# An antibody Fv against a DUF7079 domain protein

The starting design is an antibody Fv that sits across helices and loops of a DUF7079 domain-containing protein from Alteromonadales. Every structure and effect reported here is computed rather than measured.

Target sequence: MDFTFEQIKSRKPVWIAFSDLFLDTDVTLIYDEIAQICSESEYSIAELKEILTEEVAPVVSGNLLSIAGEWAGFNEEWLVKQITKPKTIFKSKAFYFFKPRNFGLNGYIRGHWKVLEPKILACRGDT

Starting design: VH: QVQLVQSGSELKKPGASVKVSCKASGYTFNTEAIHWVRQAPGQGLEWMGWIFLGTGTPTYADDFKGRFVFSLDTSVSTAYLQISSLKAEDTAVYYCARSRLLNNLFDYWGQGTLVTVSS VL: DIVMTQSPLSLPVTPGEPASISCKSSQSLYDDDYDINFLAWYLQKPGQSPQLLIYWASNRASGVPDRFSGSGSGTDFTLKISRVEAEDVGVYYCKQSYEGIAFGQGTKLEIK

This is the structural model for those sequences.
């Protein structure tokens, strides 16, 4: 997916916030911060879920396979570069997430999203 | 230092239920998964499934969908295995083991809990 | 489901001699995105819980002596002990984590 400059600018706070879910630390302590950043974005709940699963997770999910992974934060410049890289047609998002070795990743994301979604809605005043 | 301490052995009759505990101590409880592994007497290791401690989401191996339930109490850093409608074939040592994140490398194991089902 | 097959199932060894254990999977465990074979080896000493020896086919876990080595890729994997010691007695299991998790049947290493 080719991102425009304005799309990158708008997505960047959300990309950084979601990447923190993939750190080797207790990420449940930062749900409120992530939810606040997401709530302040222009994106719908459905778009936010798609940004998490389609744009951020493919780049940073490898940290979940580590023996001692990144715990302080992904480098922001690196993250933006990796997300905005051109992709070949054979590296589709669906292909990436349905590889057998990702059998736990969907549950991991779904589990965090189950907590984050209502928090984002609450920050926006939605019930 | 990470440690997993399991509850003591259990002697049960067929049809009863049992709840095995696995208390984790150390750091970063919510970045871990707890796996359950069965070992019947004189047999090999059999993976039963896992629960991710950050989200409480369980996943069961196909042969363990049904009478086997994984749960958490995060206030005491404890994972549980509950087995209902016990059968003689459920007699085994039940291990909890942890992995970091989703790496599925069992680097720390509980001491095992023997569950004996006998009439 | 991925089936893991170990051989031999019983391995009597004279102390000081090498030992070799084979593990074969019914499907490839290699992932080219990460360059990882999702294969690990565990040792269960008599009366103890299993302990991790080798991860990702060839990496020794912390504290594991260098006489233990793992090799192989795809569907064929080998655990080697260059010089068996009495403390190495127990049952060795390979484990795949590429699609779900499954153990091999175990190989019982004994001193003869």
């Amino acid at each position: 997916m080719d991102f425009t400059f304005e799309q990158i600018k708008s997505r960047k706070p959300v990309w950084i916030a979601f990447s923190d879910l993939f750190l080797d630390t207790d990420v449940t302590l930062i749900y409120d911060e992530i939810a606040q950043i997401c709530s302040e974005s222009e994106y719908s709940i459905a778009e936010l879920k798609e940004i998490l699963t389609e744009e951020v997770a493919p780049v940073v999910s490898g940290n979940l396979l580590s023996i001692a992974g990144e715990w302080a934060g992904f480098n922001e410049e690196w993250l933006v570069k990796q997300i905005t890289k051109p992709k070949t047609i054979f590296k589709s998002k669906a292909f990436y997430f349905f590889k057998p070795r990702n059998f736990g990743l969907n549950g991991y994301i779904r589990g965090h999203w189950k907590v984050l979604e209502p928090k984002i809605l609450a920050c926006r005043g939605d019930t | 230092q990470v440690q997993l301490v399991q509850s003591g052995s259990e002697l049960k009759k067929p049809g009863a239920s049992v709840k095995v505990s696995c208390k984790a101590s150390g750091y970063t409880f919510n970045t871990e998964a707890i796996h359950w592994v069965r070992q019947a007497p004189g047999q090999g290791l059999e993976w039963m499934g896992w629960i991710f401690l950050g989200t409480g989401t369980p996943t069961y191996a196909d042969d363990f969908k049904g009478r086997f339930v994984f749960s958490l109490d995060t206030s005491v850093s404890t994972a549980y295995l509950q087995i209902s409608s016990l059968k003689a074939e459920d007699t085994a040592v039940y291990y909890c083991a942890r992995s970091r994140l989703l790496n599925n490398l069992f680097d720390y194991w509980g001491q095992g809990t023997l569950v004996t089902v006998s009439s | 489901d991925i089936v893991m097959t170990q051989s031999p199932l019983s391995l009597p060894v004279t102390p000081g001699e090498p030992a070799s254990i084979s593990c074969k999977s019914s499907q490839s465990l290699y992932d080219d995105d990460y360059d990882i074979n999702f294969l690990a080896w565990y040792l269960q000493k008599p009366g103890q819980s299993p302990q991790l020896l080798i991860y990702w086919a060839s990496n020794r876990a912390s504290g594991v002596p260098d006489r233990f080595s793992g090799s192989g890729s795809g569907t064929d994997f080998t655990l080697k002990i260059s010089r068996v010691e009495a403390e190495d007695v127990g049952v060795y299991y390979c484990k795949q984590s590429y699609e779900g998790i499954a153990f091999g049947q175990g190989t019982k290493l004994e001193i003869k």

Numbering is sequential along each chain. Binder residues are marked VH or VL; unmarked residues belong to the target.

CDR-H3 lies along the target's Leu64 to Ile67, with VH Arg100 forming a salt bridge to Asp24. CDR-H1 meets Thr25, Asp26 and Thr28, while CDR-H2 rests against the helix bearing Tyr108. The aspartates of CDR-L1 face basic residues, including Lys99 and Arg101. Each variant is built on and compared with the incumbent, the best design so far.

## CDR-H3 and the Leu64 segment

VH Asn103→Tyr with VL Ser97→Phe likely makes a far poorer binder than the starting design. VH Asn103 hydrogen-bonds to the backbone of Leu64 and Ser66 and rests on Leu65, whereas VL Ser97 only grazes Phe103. The variant cannot be placed reliably, so crowding by the new rings is only a guess.

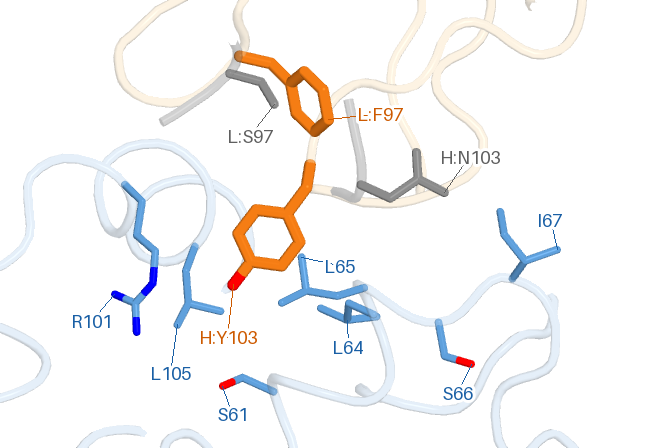
VH Asn103→Tyr and VL Ser97→Phe near Leu64, Leu65, Ser66 and Arg101, with old side chains gray, new ones orange and target residues blue. Only one of the repeated predictions is pictured each time, with dashes for its possible hydrogen bonds; the discussion ignores those that don't recur across predictions.

The variant with VH Thr55→Arg, VH Thr57→Ser and VH Leu102→Asp is predicted to bind far worse. In the incumbent, VH Thr55 touches Gly111 and His112, VH Thr57 is peripheral, and VH Leu102 nestles among Leu64, Leu105 and Tyr108. No dependable pose emerges. Burying a carboxylate in that hydrophobic site is a plausible cost.

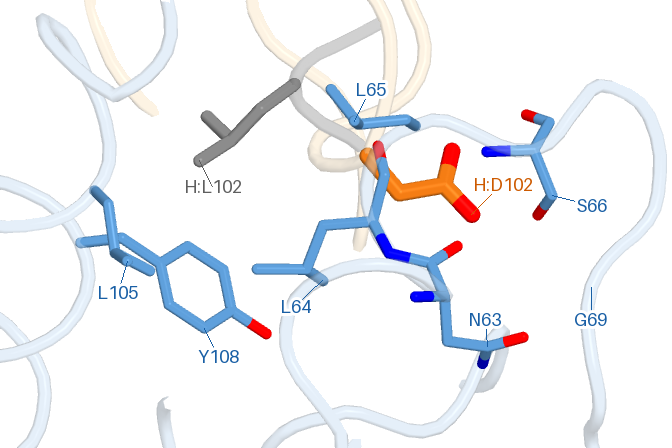
VH Leu102→Asp, laid onto the earlier design's pose, beside Leu64, Leu105 and Tyr108.

## CDR-H1 and the VL loops

With VH Thr28→Asn and VL Gly100→Arg, the modelled interface is better than the incumbent's. VH residue 28 skims Asp26 before and after, but VL Arg100 lies against Phe103, which glycine scarcely reaches. Elsewhere, VL Asp33 gains packing against Arg101, and VH Asn30 loses its hydrogen bond to the target's Thr28. Covering Phe103 may explain the gain, though neither substitution is tested alone. Both are carried forward.

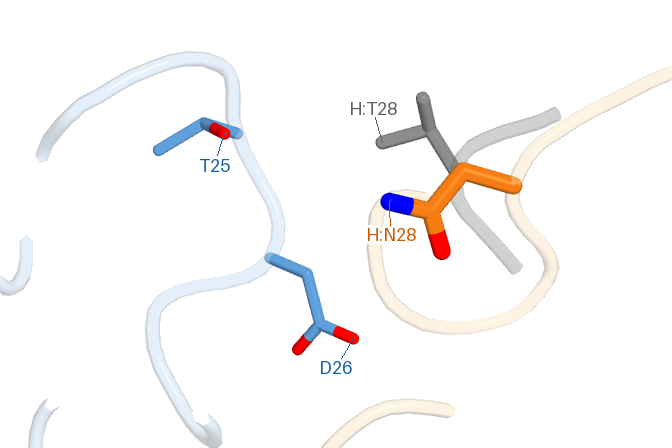
VH Thr28→Asn beside Thr25 and Asp26.

Combining VH Leu101→Phe, VL Asp33→Tyr and VL Tyr98→Leu is expected to weaken binding. VH Phe101 keeps Asp24 and Leu64 and adds Leu23. VL Tyr33, however, trades salt bridges with Lys99 and Arg101 for contacts with Pro58 and Tyr96, and VL Leu98 loses Pro100 and a backbone hydrogen bond to Arg101. The new packing apparently does not repay the losses at this basic loop.

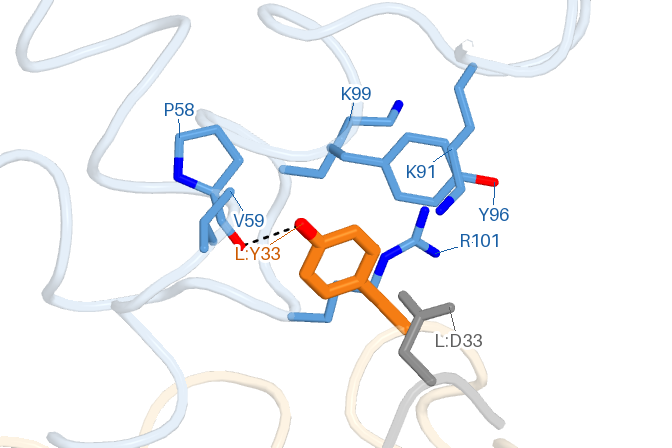
VL Asp33→Tyr among Pro58, Tyr96, Lys99 and Arg101.

Predicted affinity with VH Asn28→Asp and VL Ile101→Asn is about the same as the incumbent's. The old side chains merely brush Asp26 and Phe103, respectively, and the new ones make no lasting contact, so little seems to be at stake. The incumbent stays.

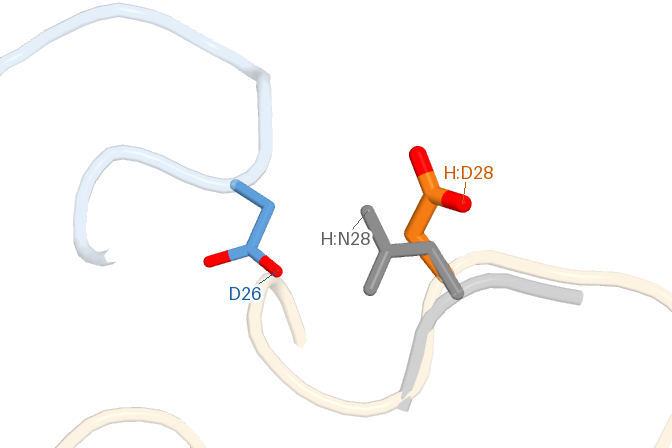
VH Asn28→Asp near Asp26.

## CDR-H3 between Asp24 and Tyr108

As for VH Thr55→Ser, VH Arg100→Lys and VH Asn103→Val, modelled binding ends up far worse. VH Lys100 preserves the Asp24 salt bridge, while VH Ser55 keeps Gly111 but loses His112. VH Val103 still touches Leu65 but forms neither hydrogen bond to Leu64 or Ser66. Valine lacks asparagine's amide, and its branching may also disturb the backbone pairing.

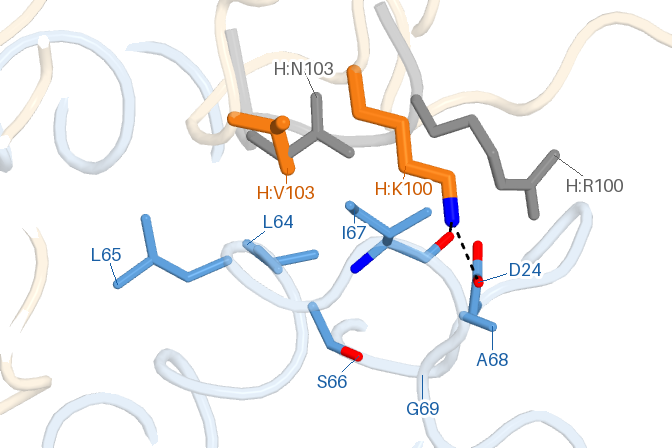
VH Arg100→Lys and VH Asn103→Val with Asp24 and the stretch from Leu64 to Gly69.

VH Thr57→Val with VH Leu102→Asn gives a far poorer predicted binder. In the incumbent, VH Thr57 rests on Gly107, and VH Leu102 contacts Leu64 and Tyr108. The variant has no trustworthy placement. Asparagine is neutral and close to leucine in size, suggesting that polarity may be unwelcome here even without charge.

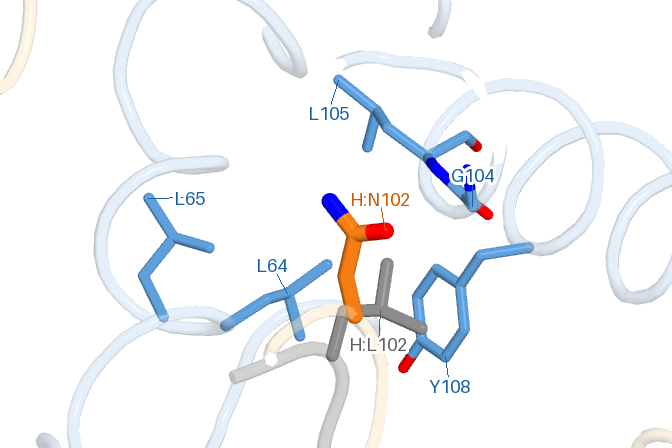
VH Leu102→Asn beside Leu64, Leu105 and Tyr108.

The variant with VH Leu102→Phe, VL Tyr55→Gly and VL Glu99→Asp is computed to bind far worse. Its pose is again unresolved. Phenylalanine may be too bulky for the space by Leu64 and Tyr108, but the variant also removes the VL Tyr55 ring from Ile67 and shortens the side chain that meets Pro100.

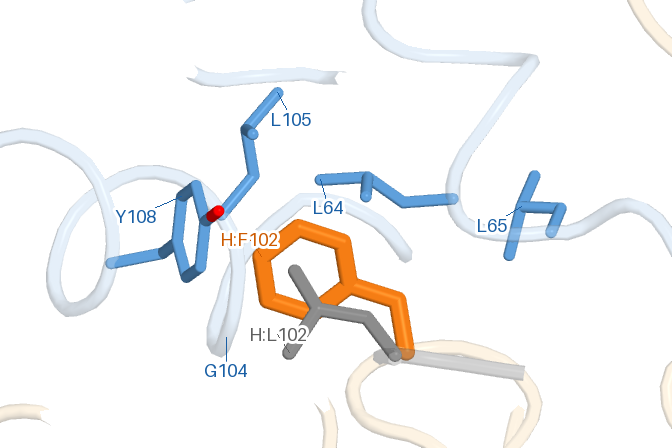
VH Leu102→Phe with Leu64, Leu65, Leu105 and Tyr108.

For VH Leu101→Ile, VH Leu102→Ile and VL Phe38→Gly, the predicted interface is worse than the incumbent's. The pose shifts: VH Ile101 leaves Asp24 and Leu64 for Gly104 and Tyr108, and VH Ile102 touches Ser61, Leu64 and Leu105 without leucine's backbone hydrogen bond to Leu64. VL Gly38 gives up Leu65 and Arg101. Either the altered branching or the missing ring could be responsible.

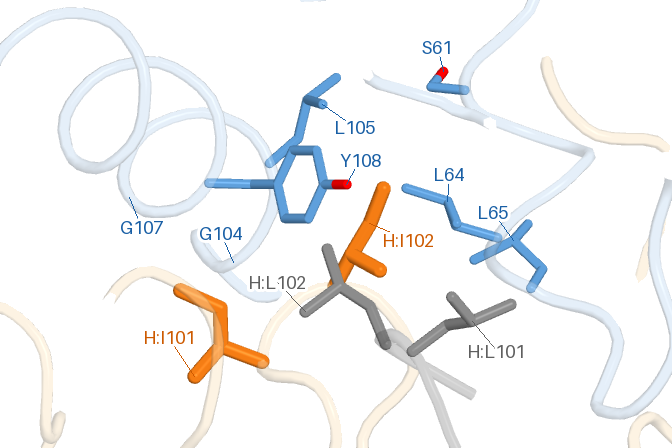
VH Leu101→Ile and VH Leu102→Ile among Ser61, Leu64, Gly104, Leu105 and Tyr108.

## CDR-H2 and CDR-H1

With VH Phe52→Leu and VH Thr55→Val, the Fv is expected to bind much as the incumbent does. VH Leu52 still meets Tyr108, and VH Val55 still meets Gly111 and His112. These contacts seem to need neither a ring nor a hydroxyl. Neither substitution is kept.

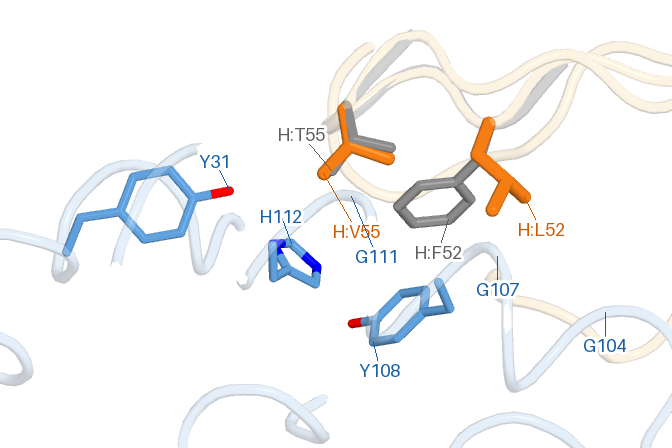
VH Phe52→Leu and VH Thr55→Val facing Tyr108, Gly111 and His112.

Computed affinity with VH Asn28→Ser and VH Thr31→Val is far lower. VH Ser28 loses only a faint contact, but VH residue 31 moves from Thr25 to Asp24 and Leu64, and VH Asn30 swaps its hydrogen bond to Asp26 for one to Tyr108. Valine may draw the loop away from its polar partners toward a more hydrophobic surface.

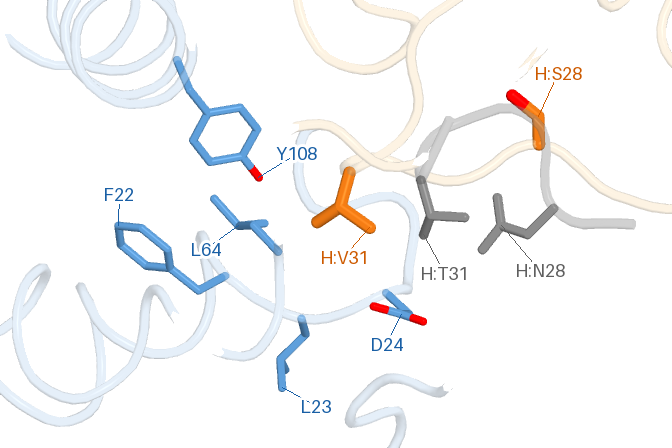
VH Thr31→Val and VH Asn28→Ser, with the old binder laid onto the new pose, near Asp24, Leu64 and Tyr108.

As for VH Asn30→Asp and VH Leu101→Val, predicted binding ends up far worse. VH Asp30 puts a negative charge beside Asp26, where the amide forms a hydrogen bond, so repulsion is plausible. The shorter VH Val101 touches Tyr108 instead of Asp24 and Leu64, and VH Leu102 loses its backbone bond to Leu64.

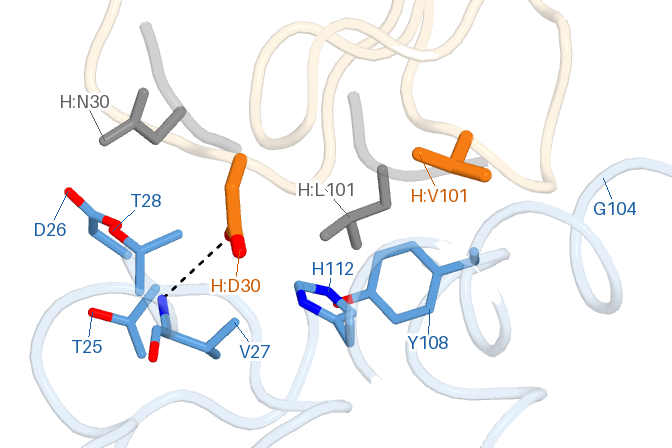
VH Asn30→Asp and VH Leu101→Val with the target's Asp26, Thr28 and Tyr108.

## The Arg101 loop and its surroundings

VH Asn28→Arg with VL Tyr98→Arg yields a poorer modelled binder. VH Arg28 finds no stable partner. VL Tyr98 lies against Pro100 and Arg101 and bonds to the latter's backbone, whereas its replacement only skims them. A positive side chain probably suits this basic loop poorly.

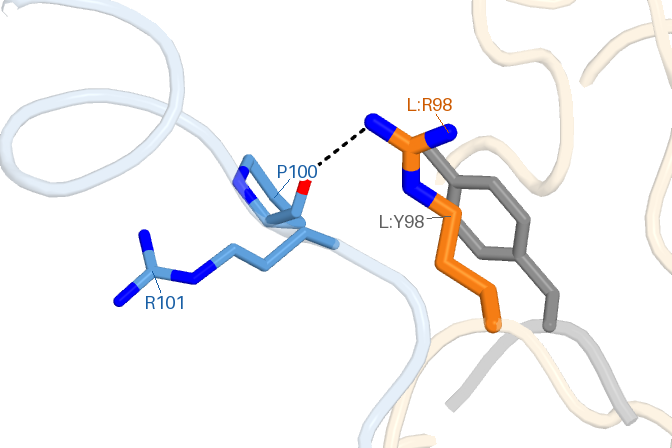
VL Tyr98→Arg beside Pro100 and Arg101.

The variant with VL Asp31→Glu and VL Tyr55→Met is predicted to bind worse. VL Met55 retains the Ile67 contact, but VL Glu31 loses the salt bridges to Lys99 and Arg101, and neither VL Asp33 nor VL Phe38 still packs against Arg101. Since charge is conserved, side-chain length appears to matter.

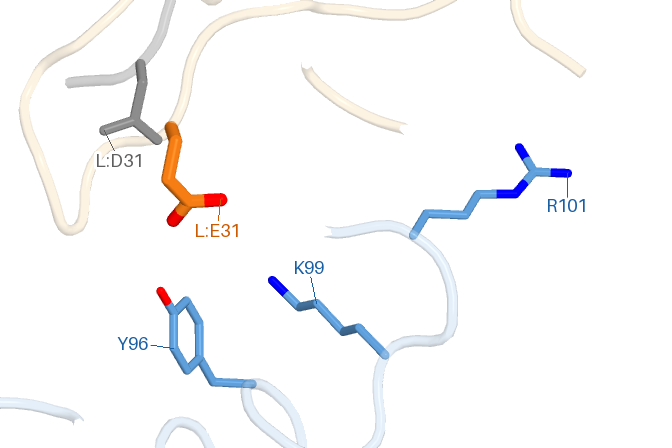
VL Asp31→Glu near Tyr96, Lys99 and Arg101.

With VH Trp50→Tyr, VH Leu101→Met and VL Arg100→Met, the computed interface is better than the incumbent's. Flexible VH Met101 reaches Tyr108 while holding Asp24 and Leu64, which phenylalanine, isoleucine and valine do not manage. VL Met100 stays against Phe103, so that contact needs no charge. VH Asn30 regains its bond to the target's Thr28, although VH Tyr50 barely reaches Gly104 and VH Arg100 loses its bond to the Ile67 backbone. The reach of VH Met101 is a plausible but untested cause. All three substitutions are kept.

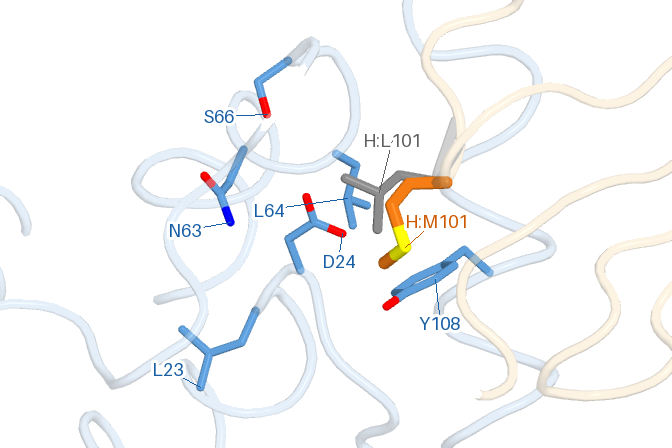
VH Leu101→Met among Asp24, Leu64 and Tyr108.

## What the target wants

The best design carries VH Thr28→Asn, VH Trp50→Tyr, VH Leu101→Met and VL Gly100→Met. It is predicted to bind far better than the start, with moderate confidence in its modelled interface.

Final design: VH: QVQLVQSGSELKKPGASVKVSCKASGYNFNTEAIHWVRQAPGQGLEWMGYIFLGTGTPTYADDFKGRFVFSLDTSVSTAYLQISSLKAEDTAVYYCARSRMLNNLFDYWGQGTLVTVSS VL: DIVMTQSPLSLPVTPGEPASISCKSSQSLYDDDYDINFLAWYLQKPGQSPQLLIYWASNRASGVPDRFSGSGSGTDFTLKISRVEAEDVGVYYCKQSYEMIAFGQGTKLEIK

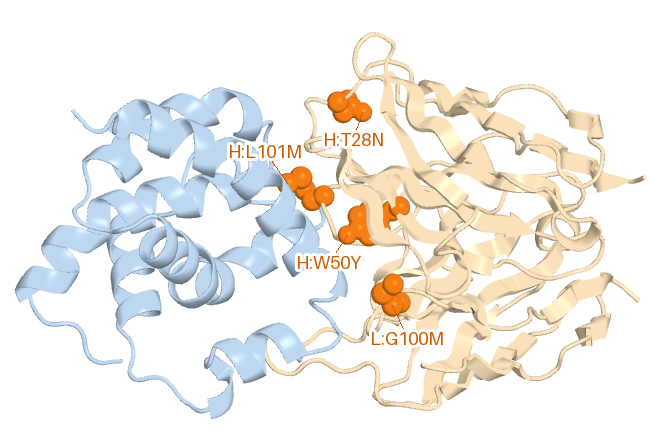
The final complex, with the target pale blue, the binder pale orange and side chains that differ from the start as orange spheres.

Because substitutions come in groups, preferences at single positions are inferences. In CDR-H3, the predictions favor VH Leu102 and VH Asn103 paired with the Leu64 backbone, a flexible hydrophobic side chain at VH 101, and a positive charge at VH 100 facing Asp24. Around the basic loop, they favor short acids at VL 31 and VL 33, aromatic rings at VL 38 and VL 98, and a long side chain at VL 100 over Phe103. In CDR-H1, they favor neutral, polar VH Asn30 and VH Thr31.

VH 28, VH 52 and VH 55 appear to tolerate modest changes. The predictions argue against polar or bulky residues at VH 102, β-branched residues from VH 101 to VH 103, an acid at VH 30 beside Asp26, and a positive charge at VL 98 beside Arg101.